Scientist: The target is a DUF4327 domain-containing protein from Nostocales, possibly just one domain of it: MTQQVIHPMVKLQRNVQSLVESNIIKPTDSIWKIAFLYGNDWQHWKQELLDFGFSMQDPISELLSVDAWDEE

The starting design is a minibinder of 79 residues: SSAALIRIFEDFIERLIRQGLRDGRLFYREFRRVAGPFIDEEIEREAREVMRVIEEGGDEDEVLDLIIEIILKIIRRNQ

Co-folded model of the target and the binder:
Amino acid sequence: MTQQVIHPMVKLQRNVQSLVESNIIKPTDSIWKIAFLYGNDWQHWKQELLDFGFSMQDPISELLSVDAWDEE
Amino acid sequence: SSAALIRIFEDFIERLIRQGLRDGRLFYREFRRVAGPFIDEEIEREAREVMRVIEEGGDEDEVLDLIIEIILKIIRRNQ
Repeated sequence: MTQQVIHPMVKLQRNVQSLVESNIIKPTDSIWKIAFLYGNDWQHWKQELLDFGFSMQDPISELLSVDAWDEE
Repeated sequence: SSAALIRIFEDFIERLIRQGLRDGRLFYREFRRVAGPFIDEEIEREAREVMRVIEEGGDEDEVLDLIIEIILKIIRRNQ
């Protein structure tokens, strides 16, 4: 059995997908709106998103469309 | 409530983005109007720095990041 380290961004992606499915946020909303949902953890997630190449004004749908995250 | 405060700040940010995050005086005036009760000397200094960065032609993502940091600080203090 091979265990893989799950990229931290998969966790964020899953949580954001759940929020969209619950109609708390929209896929057309900008990524910066996540900041107010993850306040205490936002600095971490923001840095990961920026490292991957996202802009804070990119739509959440772009975050949700990522199929594979690069290893840091 | 925190939810109401968050919506007020989201609306504030959306208005600034529609105007291109390029008018430092507009940012400062609107920030003071929206966040007035929460502004202390530290928040005041940070808001003035954001205004300065905008006036110097700072990158929109950098400006947005600075604004969000200030607002998160306010929200944390008022949970």

How does it sit on the target?

Colleague: Every structure and binding outcome here comes from prediction, not measurement. Binder helices 1 and 4 gather around the target's aromatic residues. The binder's E10, I13, E14, I17, L64 and I68 lie against target W32, while its I6, E10, I13, I71, L72 and I75 cover target F36. L72 also reaches target W42.

Among the polar contacts, binder E14 forms a salt bridge with target K33, and binder D65 and E69 both pair with target K46. Hydrogen bonds run from binder D61, E69 and R76 to the target's S55, Q43 and G39 backbone, respectively.

Scientist: What does the first trial, I6G/E60I, do to the strength of the complex?

Colleague: It is predicted to weaken it. Glycine removes the helix 1 side chain that rests on target F36, and binder R76 loses its hydrogen bond to target G39. Position 60, on helix 4, only grazes target Q57 before and after. Lost packing and glycine's poor helix propensity are plausible causes, but the two mutations aren't separated. The start remains the working design.

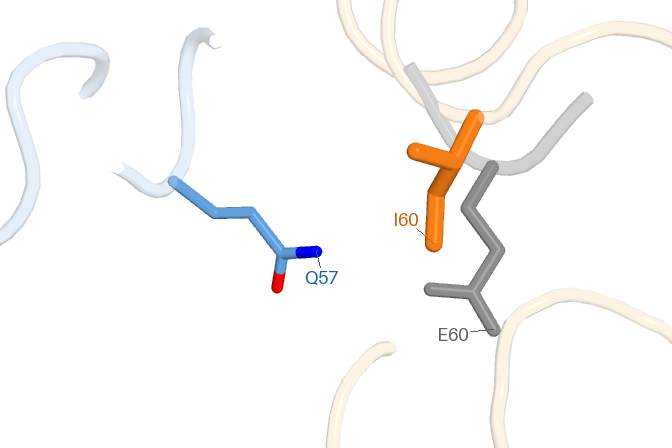
E60I beside target Q57, with the old side chain gray, the new one orange and target residues blue. These views use one predicted model apiece and draw its polar contacts as dashes; a bond that most other predictions lack is treated as absent in the text.

Scientist: How does E69Q fare against the working design?

Colleague: It fares better in the prediction and is carried forward. This helix 4 residue gives up its salt bridge to target K46 and its hydrogen bond to target Q43, and leans against Q43 instead. Binder D61 gains contact with target M56, and binder I68 with target W42. Since binder D65 already pairs with K46, a second negative charge may add little, and a neutral amide may let the helix settle more snugly.

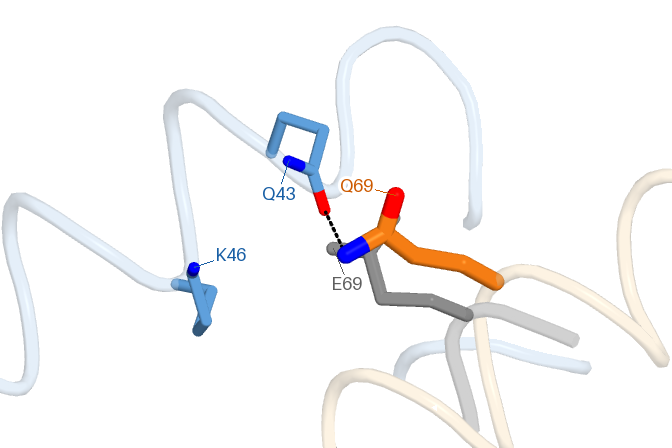
E69Q with target Q43 and K46.

Scientist: What's your verdict on V50I/V63A: a help, a hindrance or neither?

Colleague: A predicted hindrance, so it is dropped. Neither position 50 on helix 3 nor 63 on helix 4 keeps contact with the target, before or after. Yet binder D61 loses its packing and backbone hydrogen bond with target M56, and binder I68 leaves target W42, although binder L72 gains target A35. The effect seems indirect, perhaps through how the binder's helices fit together.

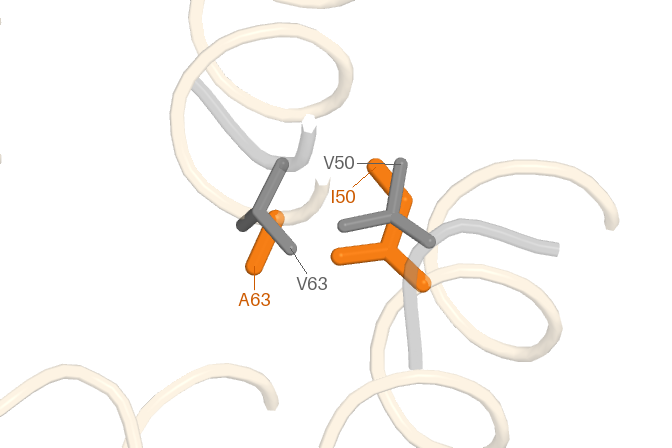
V50I/V63A, with no target residue near enough to draw.

Scientist: Predict the consequence of E10I/D65L for target engagement.

Colleague: Probably stronger engagement, by the prediction, and both mutations join the working design. On helix 1, I10 meets target W32 and F36 as the glutamate does, but without placing a charge against the rings. On helix 4, L65 trades the salt bridge with target K46 for nonpolar contact with target W42, K46 and M56. Binder L72 also picks up target A35. Both patches plausibly prefer hydrocarbon to carboxylate, though this trial can't divide the credit.

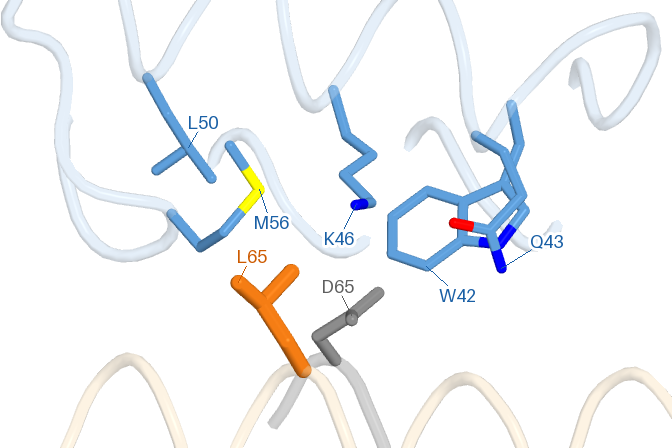
D65L among target W42, Q43, K46, L50 and M56.

Scientist: Does I8E give the target a stronger partner?

Colleague: No, an equivalent one is predicted, and the working design keeps I8. Although position 8 is on helix 1, neither side chain makes lasting contact with the target, which may be why a charge is tolerated.

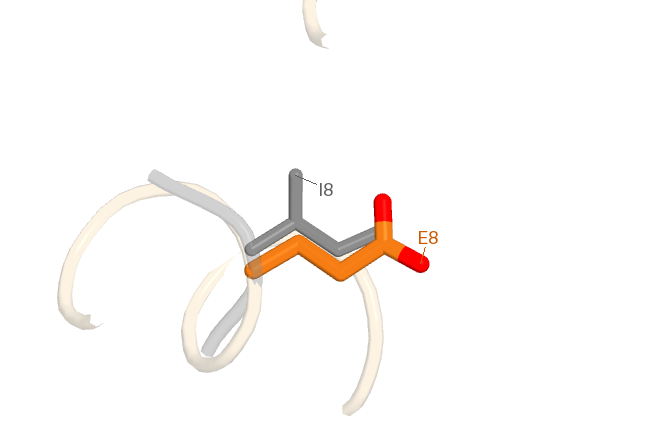
I8E, with no target residue within drawing range.

Scientist: What does E60P/L65D do to the strength of the complex?

Colleague: It weakens the modelled complex and isn't kept. Aspartate at 65 restores the salt bridge to target K46 and hydrogen-bonds to target Q43, which binder Q69 also touches, but leucine's contacts with target W42 and M56 disappear. Proline loses the hydrogen bond that E60 makes to target Q57 in the working design. This suggests that nonpolar coverage at 65 outweighs a charge pair, though the proline may contribute.

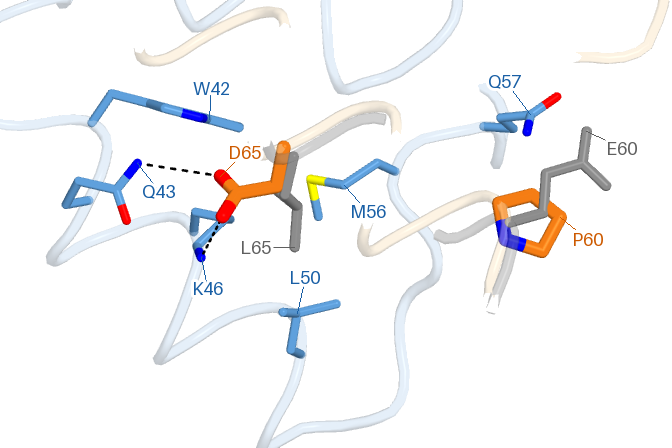
E60P/L65D with target W42, Q43, K46, L50, M56 and Q57.

Scientist: How does the E60K/L64F variant fare?

Colleague: Far worse, computationally, and it is set aside. In the working design, E60 bonds to target Q57 and L64, also on helix 4, sits against target W32. The variant can't be placed reliably, so its contacts are unknown. A phenyl ring might crowd W32, or the charge reversal might be at fault.

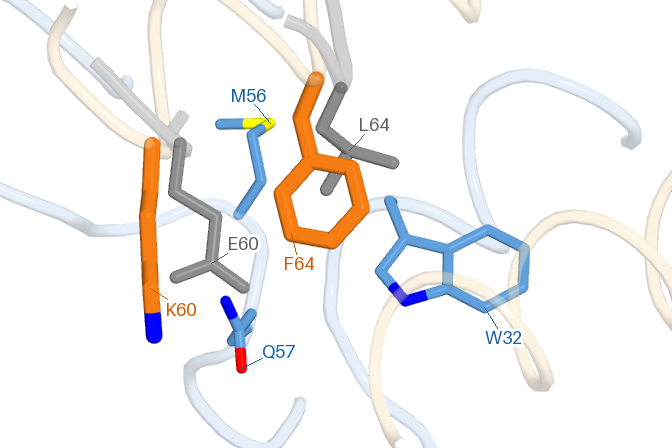
E60K/L64F with target W32, M56 and Q57.

Scientist: Is I17K/I71K a help, a hindrance or neither?

Colleague: A large predicted hindrance, so neither lysine stays. Binder I17 on helix 1 touches target W32, and I71 on helix 4 touches target F36. With both mutated, no dependable binding arrangement emerges. I infer that burying charges in this nonpolar face is costly, though either lysine could be mainly responsible.

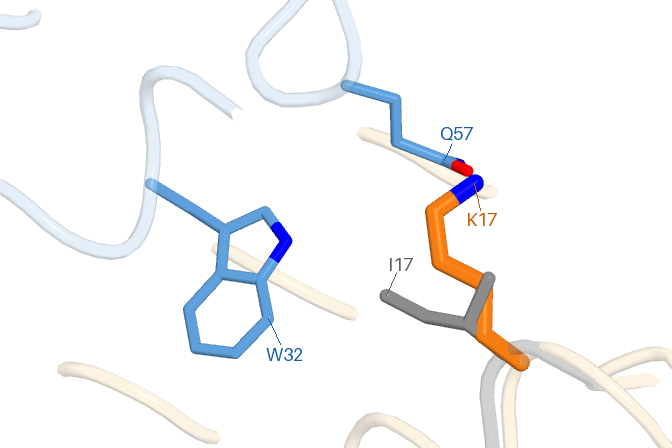
I17K with target W32 and Q57, the variant laid onto the working design's pose.

Scientist: What consequence do you predict for engagement with D61L?

Colleague: Much weaker engagement is expected, so D61 stays. This helix 4 aspartate hydrogen-bonds to target S55, which a leucine side chain cannot do, and the variant's position on the target becomes uncertain. As a lone mutation, it pins the loss on position 61, suggesting that the small polar group helps locate the helix against the target's loop.

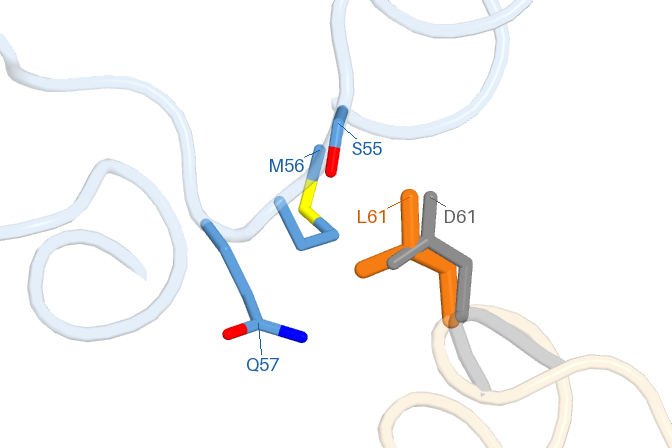
D61L with target S55, M56 and Q57, superimposed on the working design's pose.

Scientist: Does I10T/E60D make a stronger partner than the working design?

Colleague: No, a comparable one by prediction, and it isn't adopted. Threonine at 10 keeps target W32 but loses F36, and the shorter aspartate at 60 only brushes target Q57 instead of bonding to it. Binder I68 also loses target F36, while binder L72 gains target G39. The contacts don't readily explain why these losses cost so little, though threonine does retain isoleucine's branched shape.

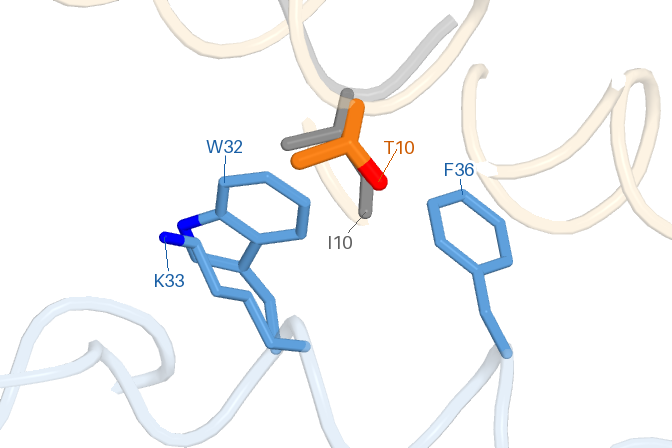
I10T with target W32, K33 and F36.

Scientist: How does E14R/L64F affect the strength of the complex?

Colleague: It is predicted to weaken it greatly, and is discarded. Binder E14 on helix 1 lies against target W32 and K33 and pairs with that lysine's charge, while binder L64 also meets W32. The variant has no trustworthy placement. Arginine would put like charges together, and L64F now appears in two severe losses, so both are suspect, but neither is isolated.

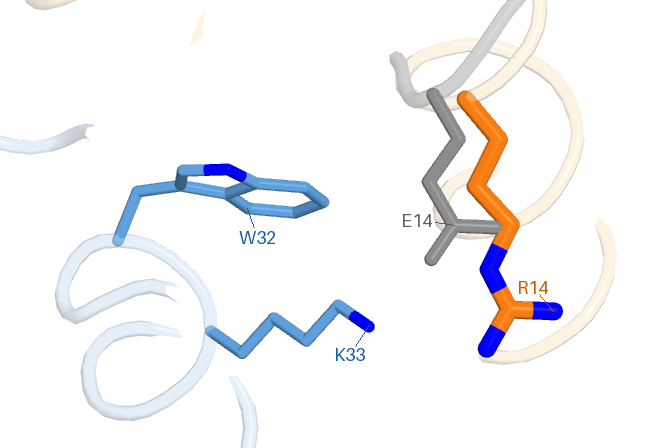
E14R with target W32 and K33, overlaid on the working design's pose.

Scientist: How does E60L fare by itself?

Colleague: About equally in the model, so E60 remains. Leucine gives up the hydrogen bond to target Q57 and hardly reaches that residue. The bond therefore looks dispensable, which shifts suspicion toward the accompanying mutations in the earlier losses involving position 60, without clearing every substitution there.

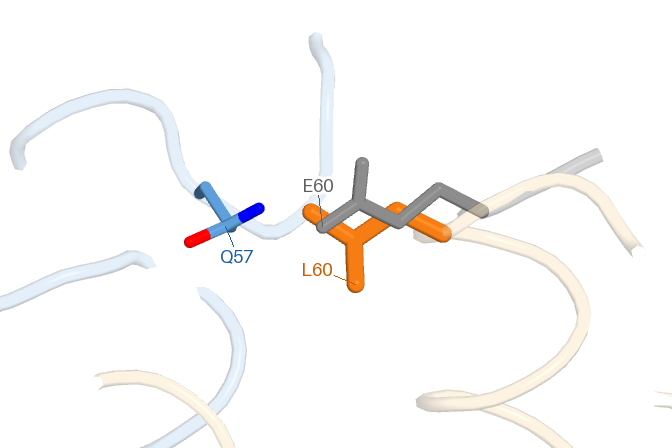
E60L beside target Q57.

Scientist: And your verdict on I17N/D61Y?

Colleague: A major hindrance to predicted binding, leaving the working design unchanged. Asparagine replaces a nonpolar contact with target W32, and a bulky tyrosine replaces the aspartate bonded to target S55. The modelled complex is too uncertain to read new contacts from. Both positions figure in earlier losses, and either mutation could account for this one.

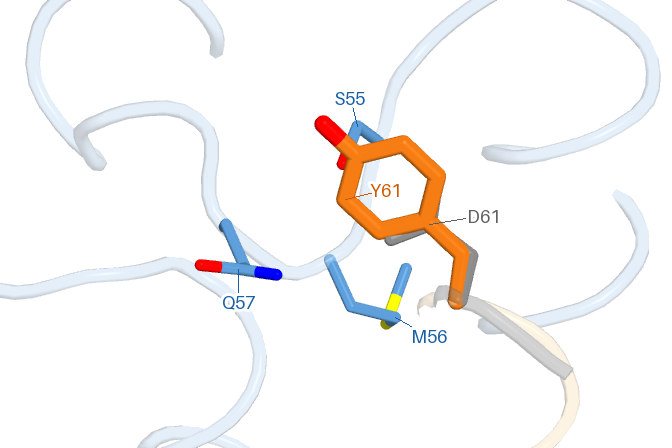
D61Y with target S55, M56 and Q57, laid onto the working design's pose.

Scientist: Predict what V50I/I71A means for target engagement.

Colleague: Stronger engagement is expected, and both mutations are carried forward. Alanine at 71 still touches target F36 despite its size, position 50 still has no stable target contact, and binder L64 gains target Q57. Less bulk beside F36 may let helix 4 seat better. V50I could also matter, since it appears here and in an earlier loss but never alone.

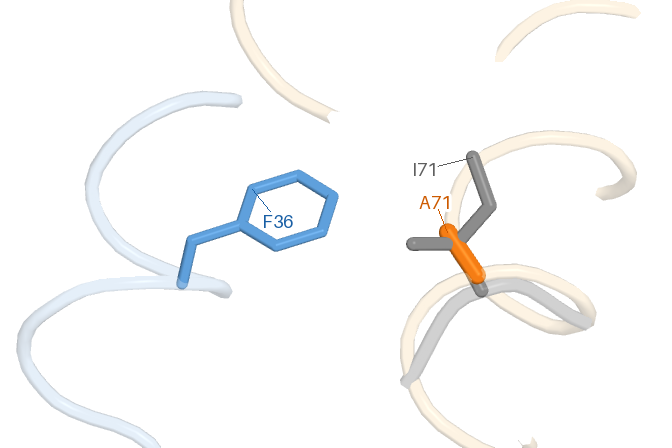
I71A beside target F36.

Scientist: Does I10G give the target a stronger partner?

Colleague: No, a far weaker one is predicted, so I10 stays. Isoleucine spans target W32 and F36, whereas the glycine variant finds no convincing fit. Glutamate and threonine both support a modelled complex, so the likely trouble is having no side chain at all, which uncovers the rings and may loosen helix 1.

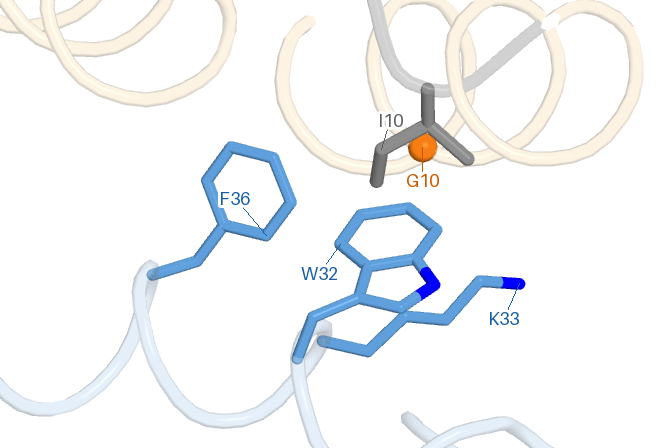
I10G with target W32, K33 and F36.

Scientist: What does D61L/A71N do to the complex's strength?

Colleague: It weakens it in the prediction, and neither mutation is kept. Leucine at 61 exchanges the hydrogen bond to target S55 for contact with target L50 and M56. Asparagine at 71 still meets target F36, and binder L64 loses target Q57. Here a leucine at 61 does find a place, but its packing seems not to repay the lost bond. A polar amide against F36 may also cost something.

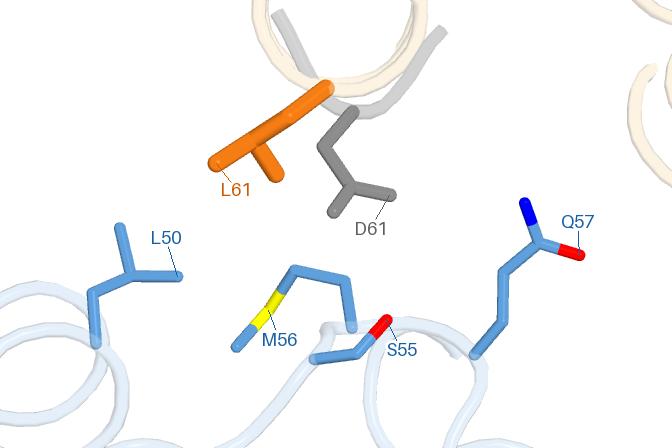
D61L with target L50, S55, M56 and Q57.

Scientist: Which design comes out best overall?

Colleague: The one carrying E10I/V50I/D65L/E69Q/I71A. It is predicted to bind far better than the start, with a confidently modelled interface. Its sequence is: SSAALIRIFIDFIERLIRQGLRDGRLFYREFRRVAGPFIDEEIEREAREIMRVIEEGGDEDEVLLLIIQIALKIIRRNQ

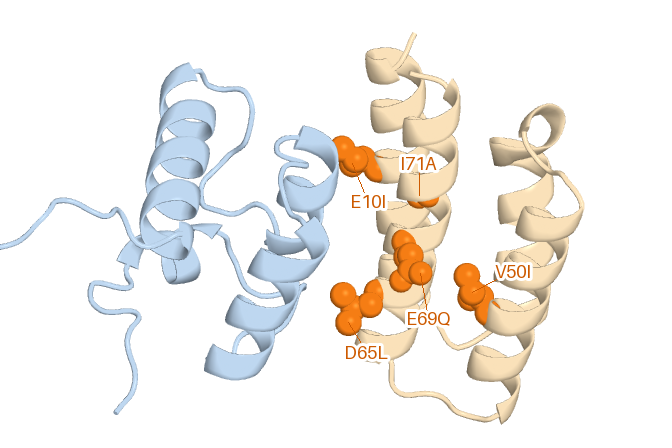
The whole final complex, with the target pale blue, the binder pale orange and side chains that differ from the start as orange spheres.

Scientist: So what does this target want from a binder?

Colleague: The predictions favor aliphatic side chains around target W32, F36 and W42, supplied by binder I10, I13 and I17 on helix 1 and L64, L65, I68, A71, L72 and I75 on helix 4. Near target K46, they prefer neutral glutamine at binder 69 and, from paired mutations, leucine at 65 over the original acids. A small alanine suffices at 71. Two polar links persist, binder E14 to target K33 and binder D61 to target S55, while binder positions 8 and 60 tolerate some change.

They disfavor glycine at binder 10 and leucine at 61. On the less certain evidence of paired mutations, they also argue against glycine at 6, arginine at 14, aromatic bulk at 61 or 64, and lysine or asparagine at 17 or 71.